Interviewer: How does a binder cover exposed leucine and tryptophan side chains while also satisfying the charged residues around them? That is the problem at this site on a bacterial methylated-DNA--[protein]-cysteine S-methyltransferase.

The target is: MQEISFKYNIFLTAWGWAGLVAGQEGLRILVLPEERKEDVLVKIKKELKYNNLIEEKGGWEDLIKDIKEYFTGKKVDFSNWQLDLNEYTDFQKSILQIVKKIPYGKIQTYKKVAEAANYPKAYRAVGNTMAHNPIPLIIPCHRVIGSNGKLVGFSASGGIVLKQKMLDLESEIQAK

The starting 66-residue minibinder is: QETEEEEETRPLQAVIAFRINLIKSQLAKGRLAKAKDASEALLRFMAKNGQEDPAKSAFLRDVVAR

Co-folded model of the target and the binder:
Amino acid sequence: MQEISFKYNIFLTAWGWAGLVAGQEGLRILVLPEERKEDVLVKIKKELKYNNLIEEKGGWEDLIKDIKEYFTGKKVDFSNWQLDLNEYTDFQKSILQIVKKIPYGKIQTYKKVAEAANYPKAYRAVGNTMAHNPIPLIIPCHRVIGSNGKLVGFSASGGIVLKQKMLDLESEIQAK
Amino acid sequence: QETEEEEETRPLQAVIAFRINLIKSQLAKGRLAKAKDASEALLRFMAKNGQEDPAKSAFLRDVVAR
Repeated sequence: MQEISFKYNIFLTAWGWAGLVAGQEGLRILVLPEERKEDVLVKIKKELKYNNLIEEKGGWEDLIKDIKEYFTGKKVDFSNWQLDLNEYTDFQKSILQIVKKIPYGKIQTYKKVAEAANYPKAYRAVGNTMAHNPIPLIIPCHRVIGSNGKLVGFSASGGIVLKQKMLDLESEIQAK
Repeated sequence: QETEEEEETRPLQAVIAFRINLIKSQLAKGRLAKAKDASEALLRFMAKNGQEDPAKSAFLRDVVAR
């Protein structure tokens, strides 16, 4: 039975073109800034194997405003947005919920995230979950790093470079 | 109604202006490496979005060359 329709919006931020996709339970996908609008749509289609896509410009104004503000360097708290995580395992959901609570300008290690989830030896699996995070920024996987401070894996285009850029943005605000 | 390209030009120019101001701020703070990287990225962004501007491009290329 086909009952799922994905509404999406592509919008401009200071760092380039971003996109969002609503599922039935809440926000399902966030595409971090790309250089071209077309690149965002390609990524949305790649993330959604089932492709009933409807472009919808309205209904997102508050979230889009917050995302735009984040990329201008303002402190924004995304922790209360409703997310659609129905395709994830209970383990993956517990990891994502822990990471969702990491505040702006703070970091955690993969080890600490695994410990908080009651799986203290599962830090590689935490890394895999973060690398496939469909909703970066809102679930702030860029705030999770290796114990030695090294960056590992990132779901967005630009990979580790984008992750470092986001950490640098947040670090500049916290130093003030 | 304007074409899709024309409707996107005003927001694109606002973003470009904002990023140029950030680059100028980085230069004023002595952050040359960051200003050069940001200038290269902005030149690519402008080219890929059809927003070439001779004065802005000349400024950005000058920053890259320092």

Designer: Every structure and binding outcome here is computed, and none is measured.

Interviewer: True or false: with Val15 to Leu, in its first helix, the binder binds less well than the starting design.

Designer: True, far less well in the prediction. Valine rests against target Leu12 and Ala14, while the mutant has no reliable bound position. The extra carbon may crowd that spot.

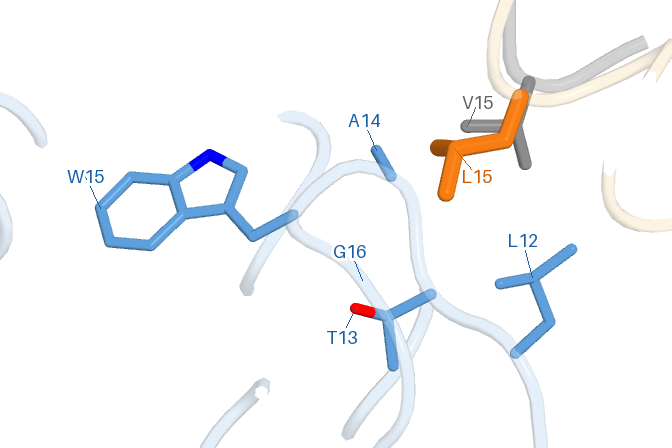
Val15 to Leu, overlaid on the earlier pose, with the old side chain gray, the new one orange and target Leu12 through Gly16 blue. The close-ups each come from a single predicted structure, whose polar contacts are dashed; a bond that most other predictions lack is treated as absent in the text.

Interviewer: Does Phe18 to Ile, in the same helix, gain or lose affinity?

Designer: It loses a great deal of predicted affinity. The ring lies against target Ala14 and Thr72, and with isoleucine no convincing complex emerges. The shorter side chain may be unable to span them.

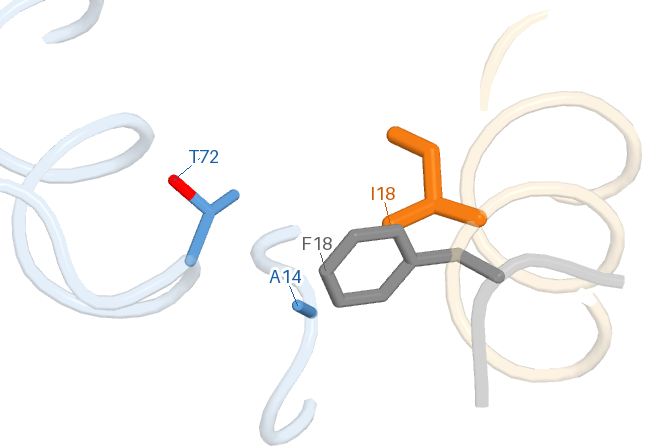
Phe18 to Ile, beside target Ala14 and Thr72.

Interviewer: What affinity change is expected for Lys48 to Tyr, in the second helix?

Designer: A predicted increase, making this the running best. Both side chains pack against target Glu35 and Arg36, but tyrosine gives up the salt bridge to Glu35. Its broad ring may compensate through better packing.

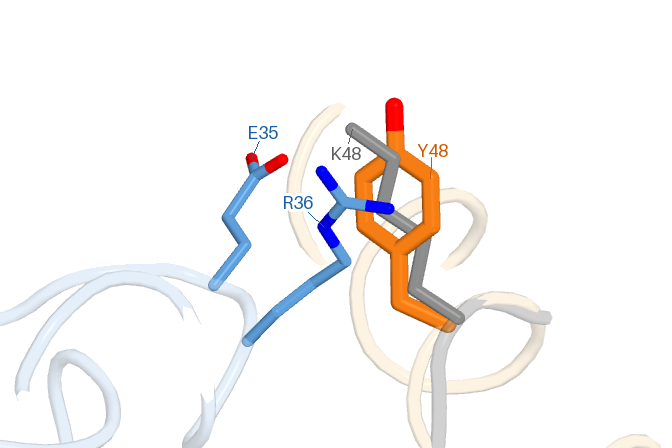
Lys48 to Tyr, beside target Glu35 and Arg36.

Interviewer: Does Lys34 to Arg, also in the second helix, disrupt association?

Designer: No, modelled association is essentially unaffected, and Lys34 stays. Either positive side chain forms a salt bridge with target Glu172.

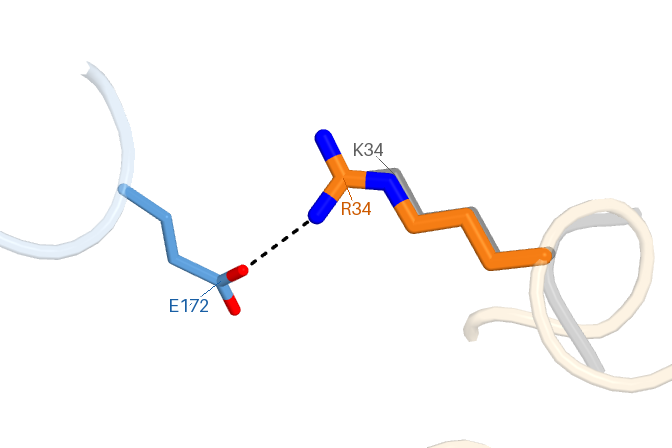
Lys34 to Arg, beside target Glu172.

Interviewer: Does Pro11 to Glu, in the first helix, make the complex less stable?

Designer: No, it is predicted to be far more stable and becomes the running best. Proline grazes target Leu12, and glutamate grazes both that residue and target Lys68. Binder Glu8 also gains packing against target Trp17. Removing proline may help the helix settle, and a negative charge may suit the nearby lysine.

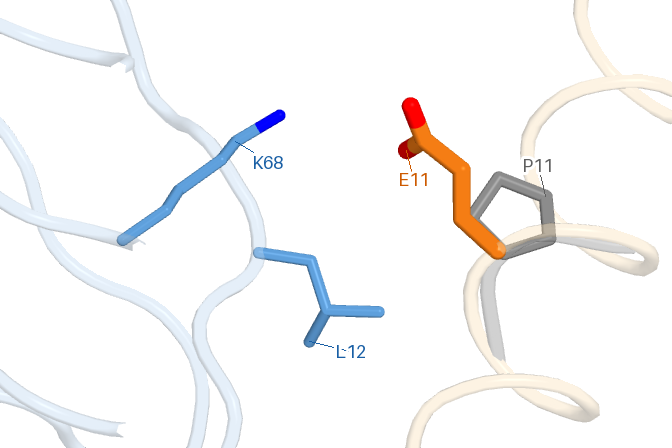
Pro11 to Glu, near target Leu12 and Lys68.

Interviewer: Where does Glu7 to Lys land relative to the running best?

Designer: On par in the prediction, so it is not kept. Neither residue at this first-helix position holds a contact with the target, which may explain why charge reversal is tolerated.

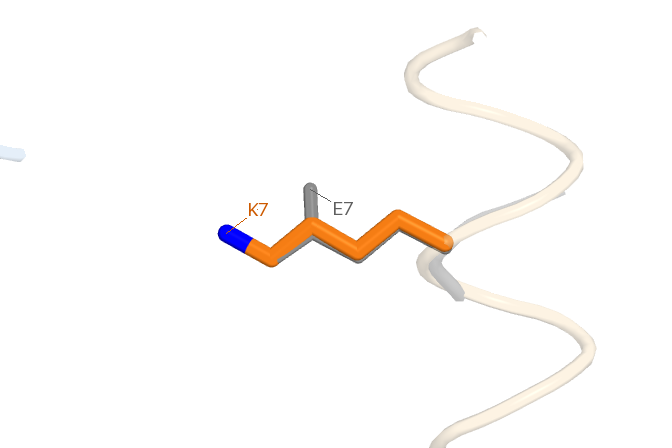
Glu7 to Lys, with no target residue close enough to show.

Interviewer: True or false: Glu4 to Asp weakens binding.

Designer: False; predicted binding is about the same, and Glu4 stays. Early in the first helix, it only brushes target Lys57. The shorter aspartate loses that touch at no apparent cost.

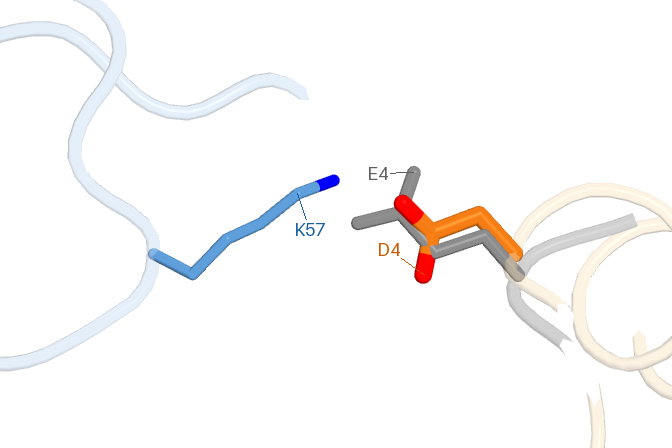
Glu4 to Asp, near target Lys57.

Interviewer: Take Glu7 to Lys, Glu11 to Leu, Arg19 to Trp and Phe45 to Leu together. Is affinity gained or lost?

Designer: Predicted affinity falls sharply. In the binder's first helix, Lys7 has no steady partner and Leu11 loses the light touch on target Lys68. Trp19 packs against target Ala14 and hydrogen bonds to its backbone, where arginine only skimmed the surface. In the second helix, Leu45 gives up the ring's packing on target Leu12 and just grazes target Gly16 and Glu35. The Glu7 mutation is neutral alone, but the others cannot be separated here.

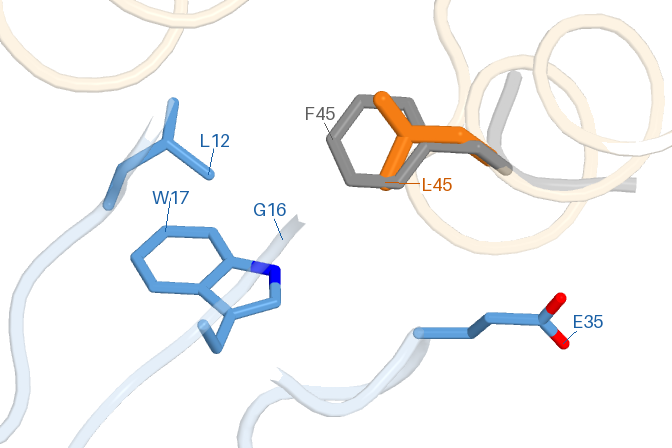
Phe45 to Leu, with target Leu12, Gly16, Trp17 and Glu35.

Interviewer: What change in affinity is expected for Phe18 to Val?

Designer: A large computed decrease. Valine loses target Thr72 and scarcely reaches target Ala14. Being hydrophobic seems insufficient without the ring's reach.

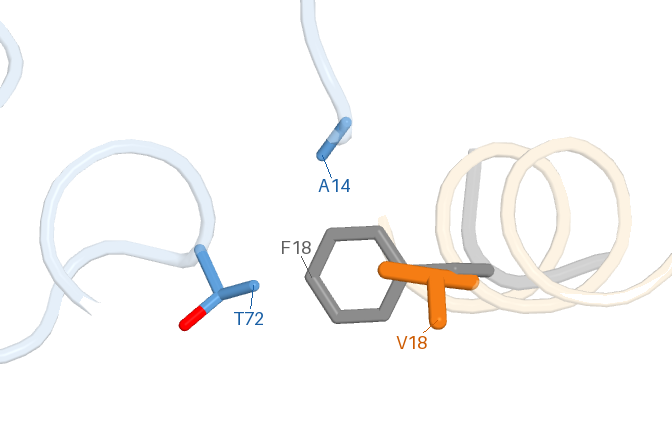
Phe18 to Val, beside target Ala14 and Thr72.

Interviewer: Does Phe45 to Ile disrupt association?

Designer: Yes, predicted association weakens. Packing shifts from target Leu12 to target Glu35, and binder Asn49 loses its hydrogen bond to that glutamate's backbone. Binder Glu11 gains a salt bridge to target Lys68, and binder Arg19 a hydrogen bond to the backbone of target Ala14, but these apparently do not compensate.

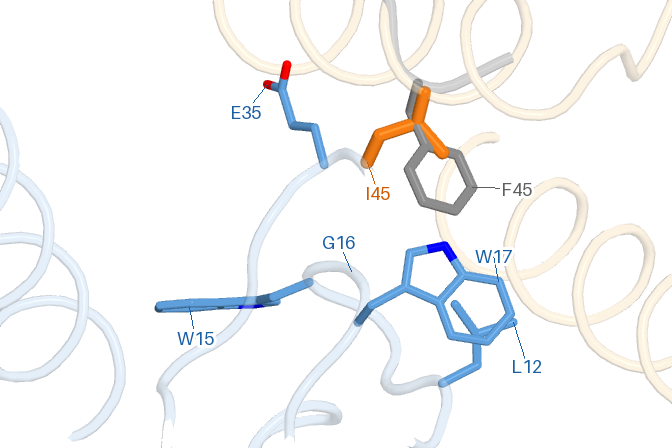
Phe45 to Ile, with target Leu12, Trp15, Gly16, Trp17 and Glu35.

Interviewer: Does Val15 to Trp make association less stable?

Designer: Yes, far less stable as modelled. Tryptophan keeps valine's partners and adds target Thr13 and Thr72. Binder Glu11 also engages target Leu12 and Lys68, and binder Arg19 bonds to the backbone of target Ala14. These added contacts do not explain the loss, though fitting so large a ring may strain the interface.

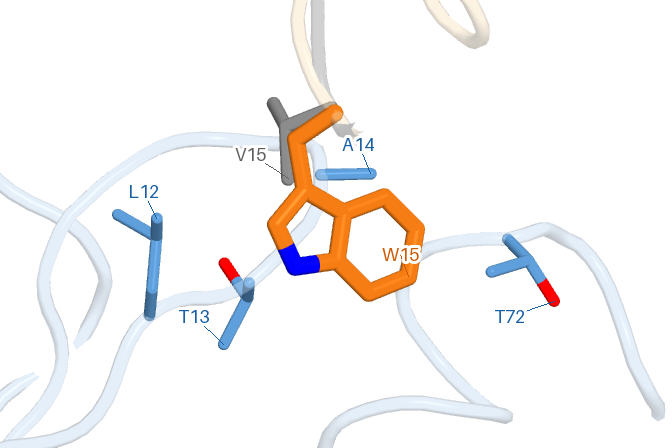
Val15 to Trp, with target Leu12, Thr13, Ala14 and Thr72.

Interviewer: Where does Arg44 to Tyr, in the second helix, land?

Designer: Below the running best in predicted binding. Arginine lies against target Glu35 and pairs with its charge, while neutral tyrosine hardly meets it. The lost salt bridge is a likely cause.

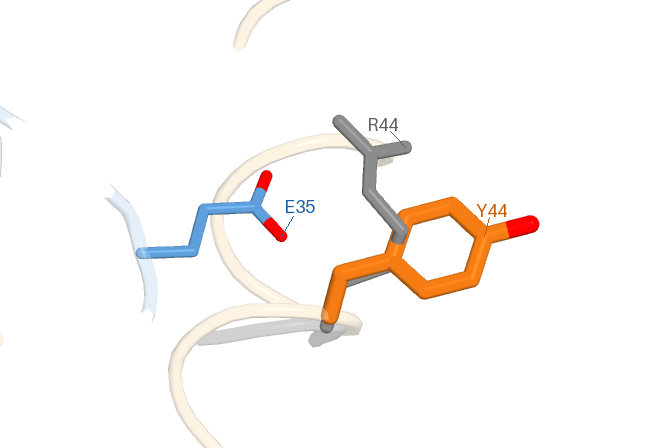
Arg44 to Tyr, beside target Glu35.

Interviewer: True or false: the Phe18 to Ser mutant binds less well.

Designer: True, it is predicted to bind less well. Small, polar serine keeps no lasting contact with target Ala14 or Thr72. The contacts do not explain why the penalty is milder than valine's.

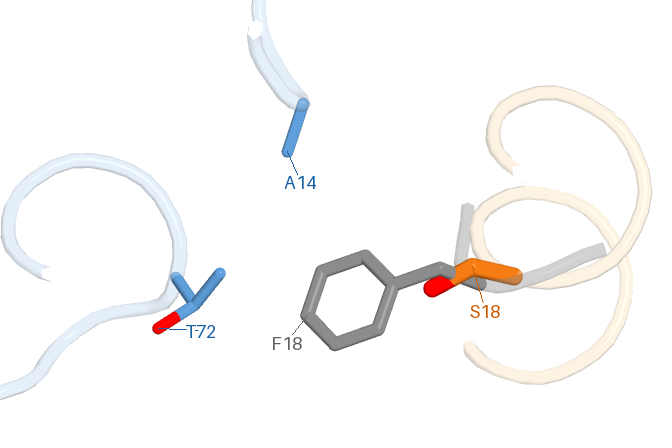
Phe18 to Ser, beside target Ala14 and Thr72.

Interviewer: Does combining Gln1 to Asn, Ala41 to Asp, Tyr48 to Lys and Arg66 to Gln gain or lose affinity?

Designer: It gains predicted affinity and becomes the running best. The binder's two end residues have no steady target contact before or after. In the second helix, position 41 trades a faint touch on target Glu35 for one on target Lys165, whose charge may suit aspartate. Lys48 restores the salt bridge to target Glu35 and keeps the packing. No single mutation can take the credit, especially as tyrosine beats lysine in the earlier, isolated comparison.

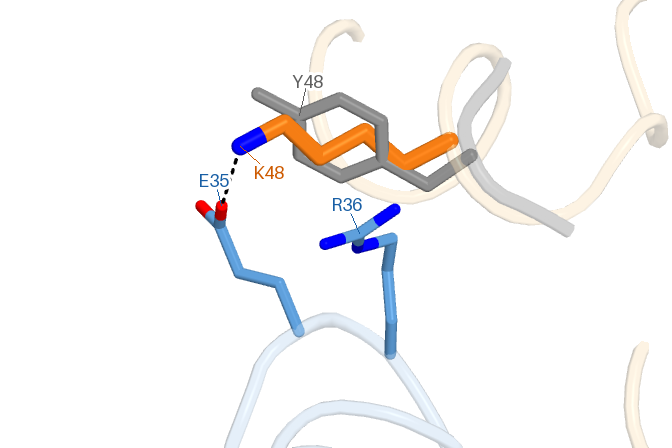
Tyr48 to Lys, beside target Glu35 and Arg36.

Interviewer: What affinity change is expected from Ala55 to Lys?

Designer: None to speak of is predicted, so Ala55 stays. This third-helix position makes no persistent target contact with either side chain.

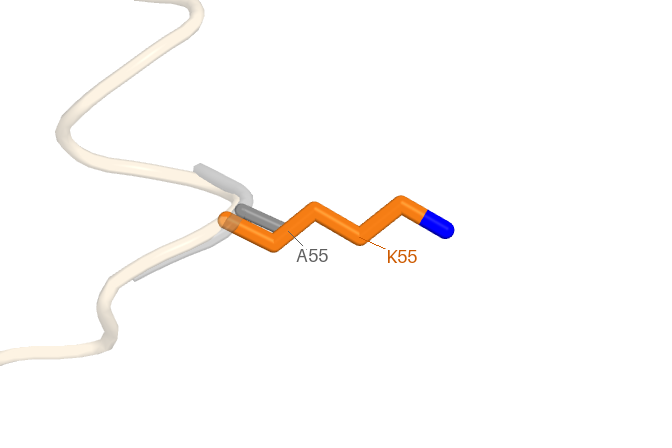
Ala55 to Lys, with no target residue close enough to show.

Interviewer: Does Val15 to Leu disrupt association in the present running best?

Designer: Yes, severely in the prediction. Leucine adds target Thr13 to valine's contacts with target Leu12 and Ala14, but Arg31, in a binder loop, loses its salt bridge to target Glu172. Extra bulk may shift how the binder sits.

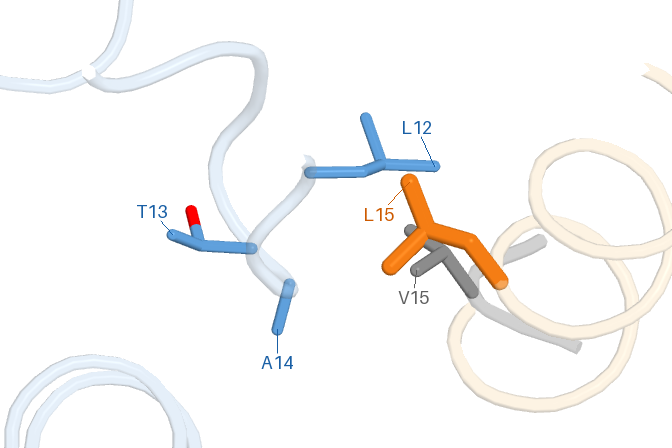
Val15 to Leu, with target Leu12, Thr13 and Ala14.

Interviewer: Does Glu11 to Lys destabilize the complex?

Designer: Yes, computed stability drops steeply. Glutamate lightly touches target Leu12 and Lys68, whereas the mutant cannot be placed with confidence. Repulsion between the two lysines is a plausible reason.

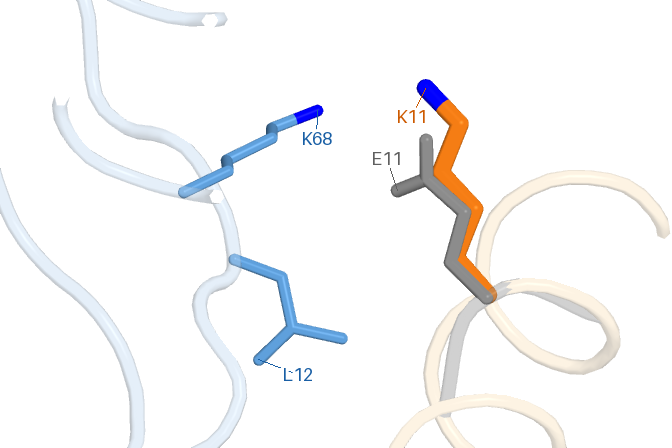
Glu11 to Lys, overlaid on the earlier pose, near target Leu12 and Lys68.

Interviewer: Where does a mutant with Glu11 to Asp, Val15 to Met, Phe18 to Ile and Lys48 to Leu land?

Designer: Far below the running best, by prediction. Asp11 no longer reaches target Lys68, Met15 keeps valine's partners, Ile18 loses the ring's contacts, and Leu48 keeps its packing without the salt bridge. Binder Arg19 gains a hydrogen bond to the backbone of target Ala14, and binder Phe45 now meets target Trp17. Ile18 is a suspect, given its earlier result alone, but the others may contribute.

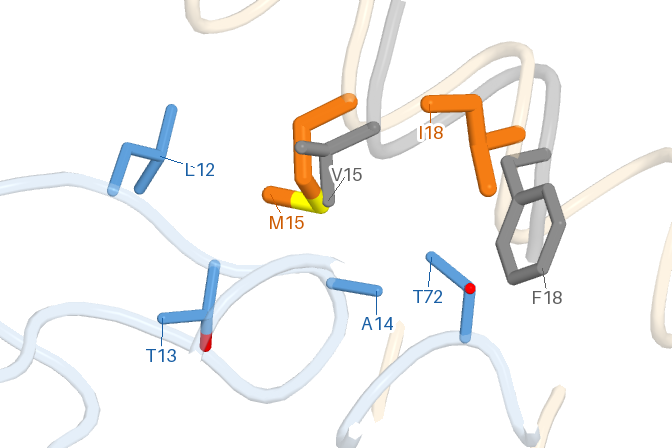
Val15 to Met and Phe18 to Ile, with target Leu12, Thr13, Ala14 and Thr72.

Interviewer: Which design is best overall?

Designer: The one carrying Gln1 to Asn, Pro11 to Glu, Ala41 to Asp and Arg66 to Gln, with lysine back at 48. Its interface is confidently modelled, and its predicted binding is far better than the starting design's.

Its sequence is: NETEEEEETRELQAVIAFRINLIKSQLAKGRLAKAKDASEDLLRFMAKNGQEDPAKSAFLRDVVAQ

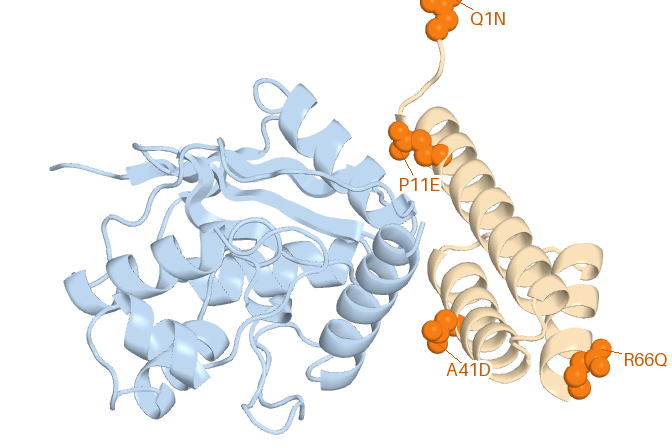
The final complex, with the target pale blue, the binder pale orange and side chains that differ from the start as orange spheres.

Interviewer: What does this target want from a binder?

Designer: The predictions favor a closely fitted hydrophobic face on the first helix: binder Leu12 against target Leu12 and Trp17, a compact Val15 against target Leu12 and Ala14, and the Phe18 ring across target Ala14 and Thr72. Beside that face, they favor glutamate at binder position 11, near target Lys68.

On the second helix, they favor phenylalanine at 45 and a positive Arg44, both against target Glu35 in the final model. Position 48 can pack there with lysine or tyrosine. Binder Asn49 hydrogen bonds to target Trp17 and the Glu35 backbone, while binder Glu8 and Arg31 pair with target Lys37 and Glu172 respectively, though no mutant tests those three binder positions.

The predictions argue against enlarging binder Val15, shrinking Phe18 or Phe45, replacing Arg44 with tyrosine, or putting lysine at 11. Here they favor suitable size and charge over simply adding contacts.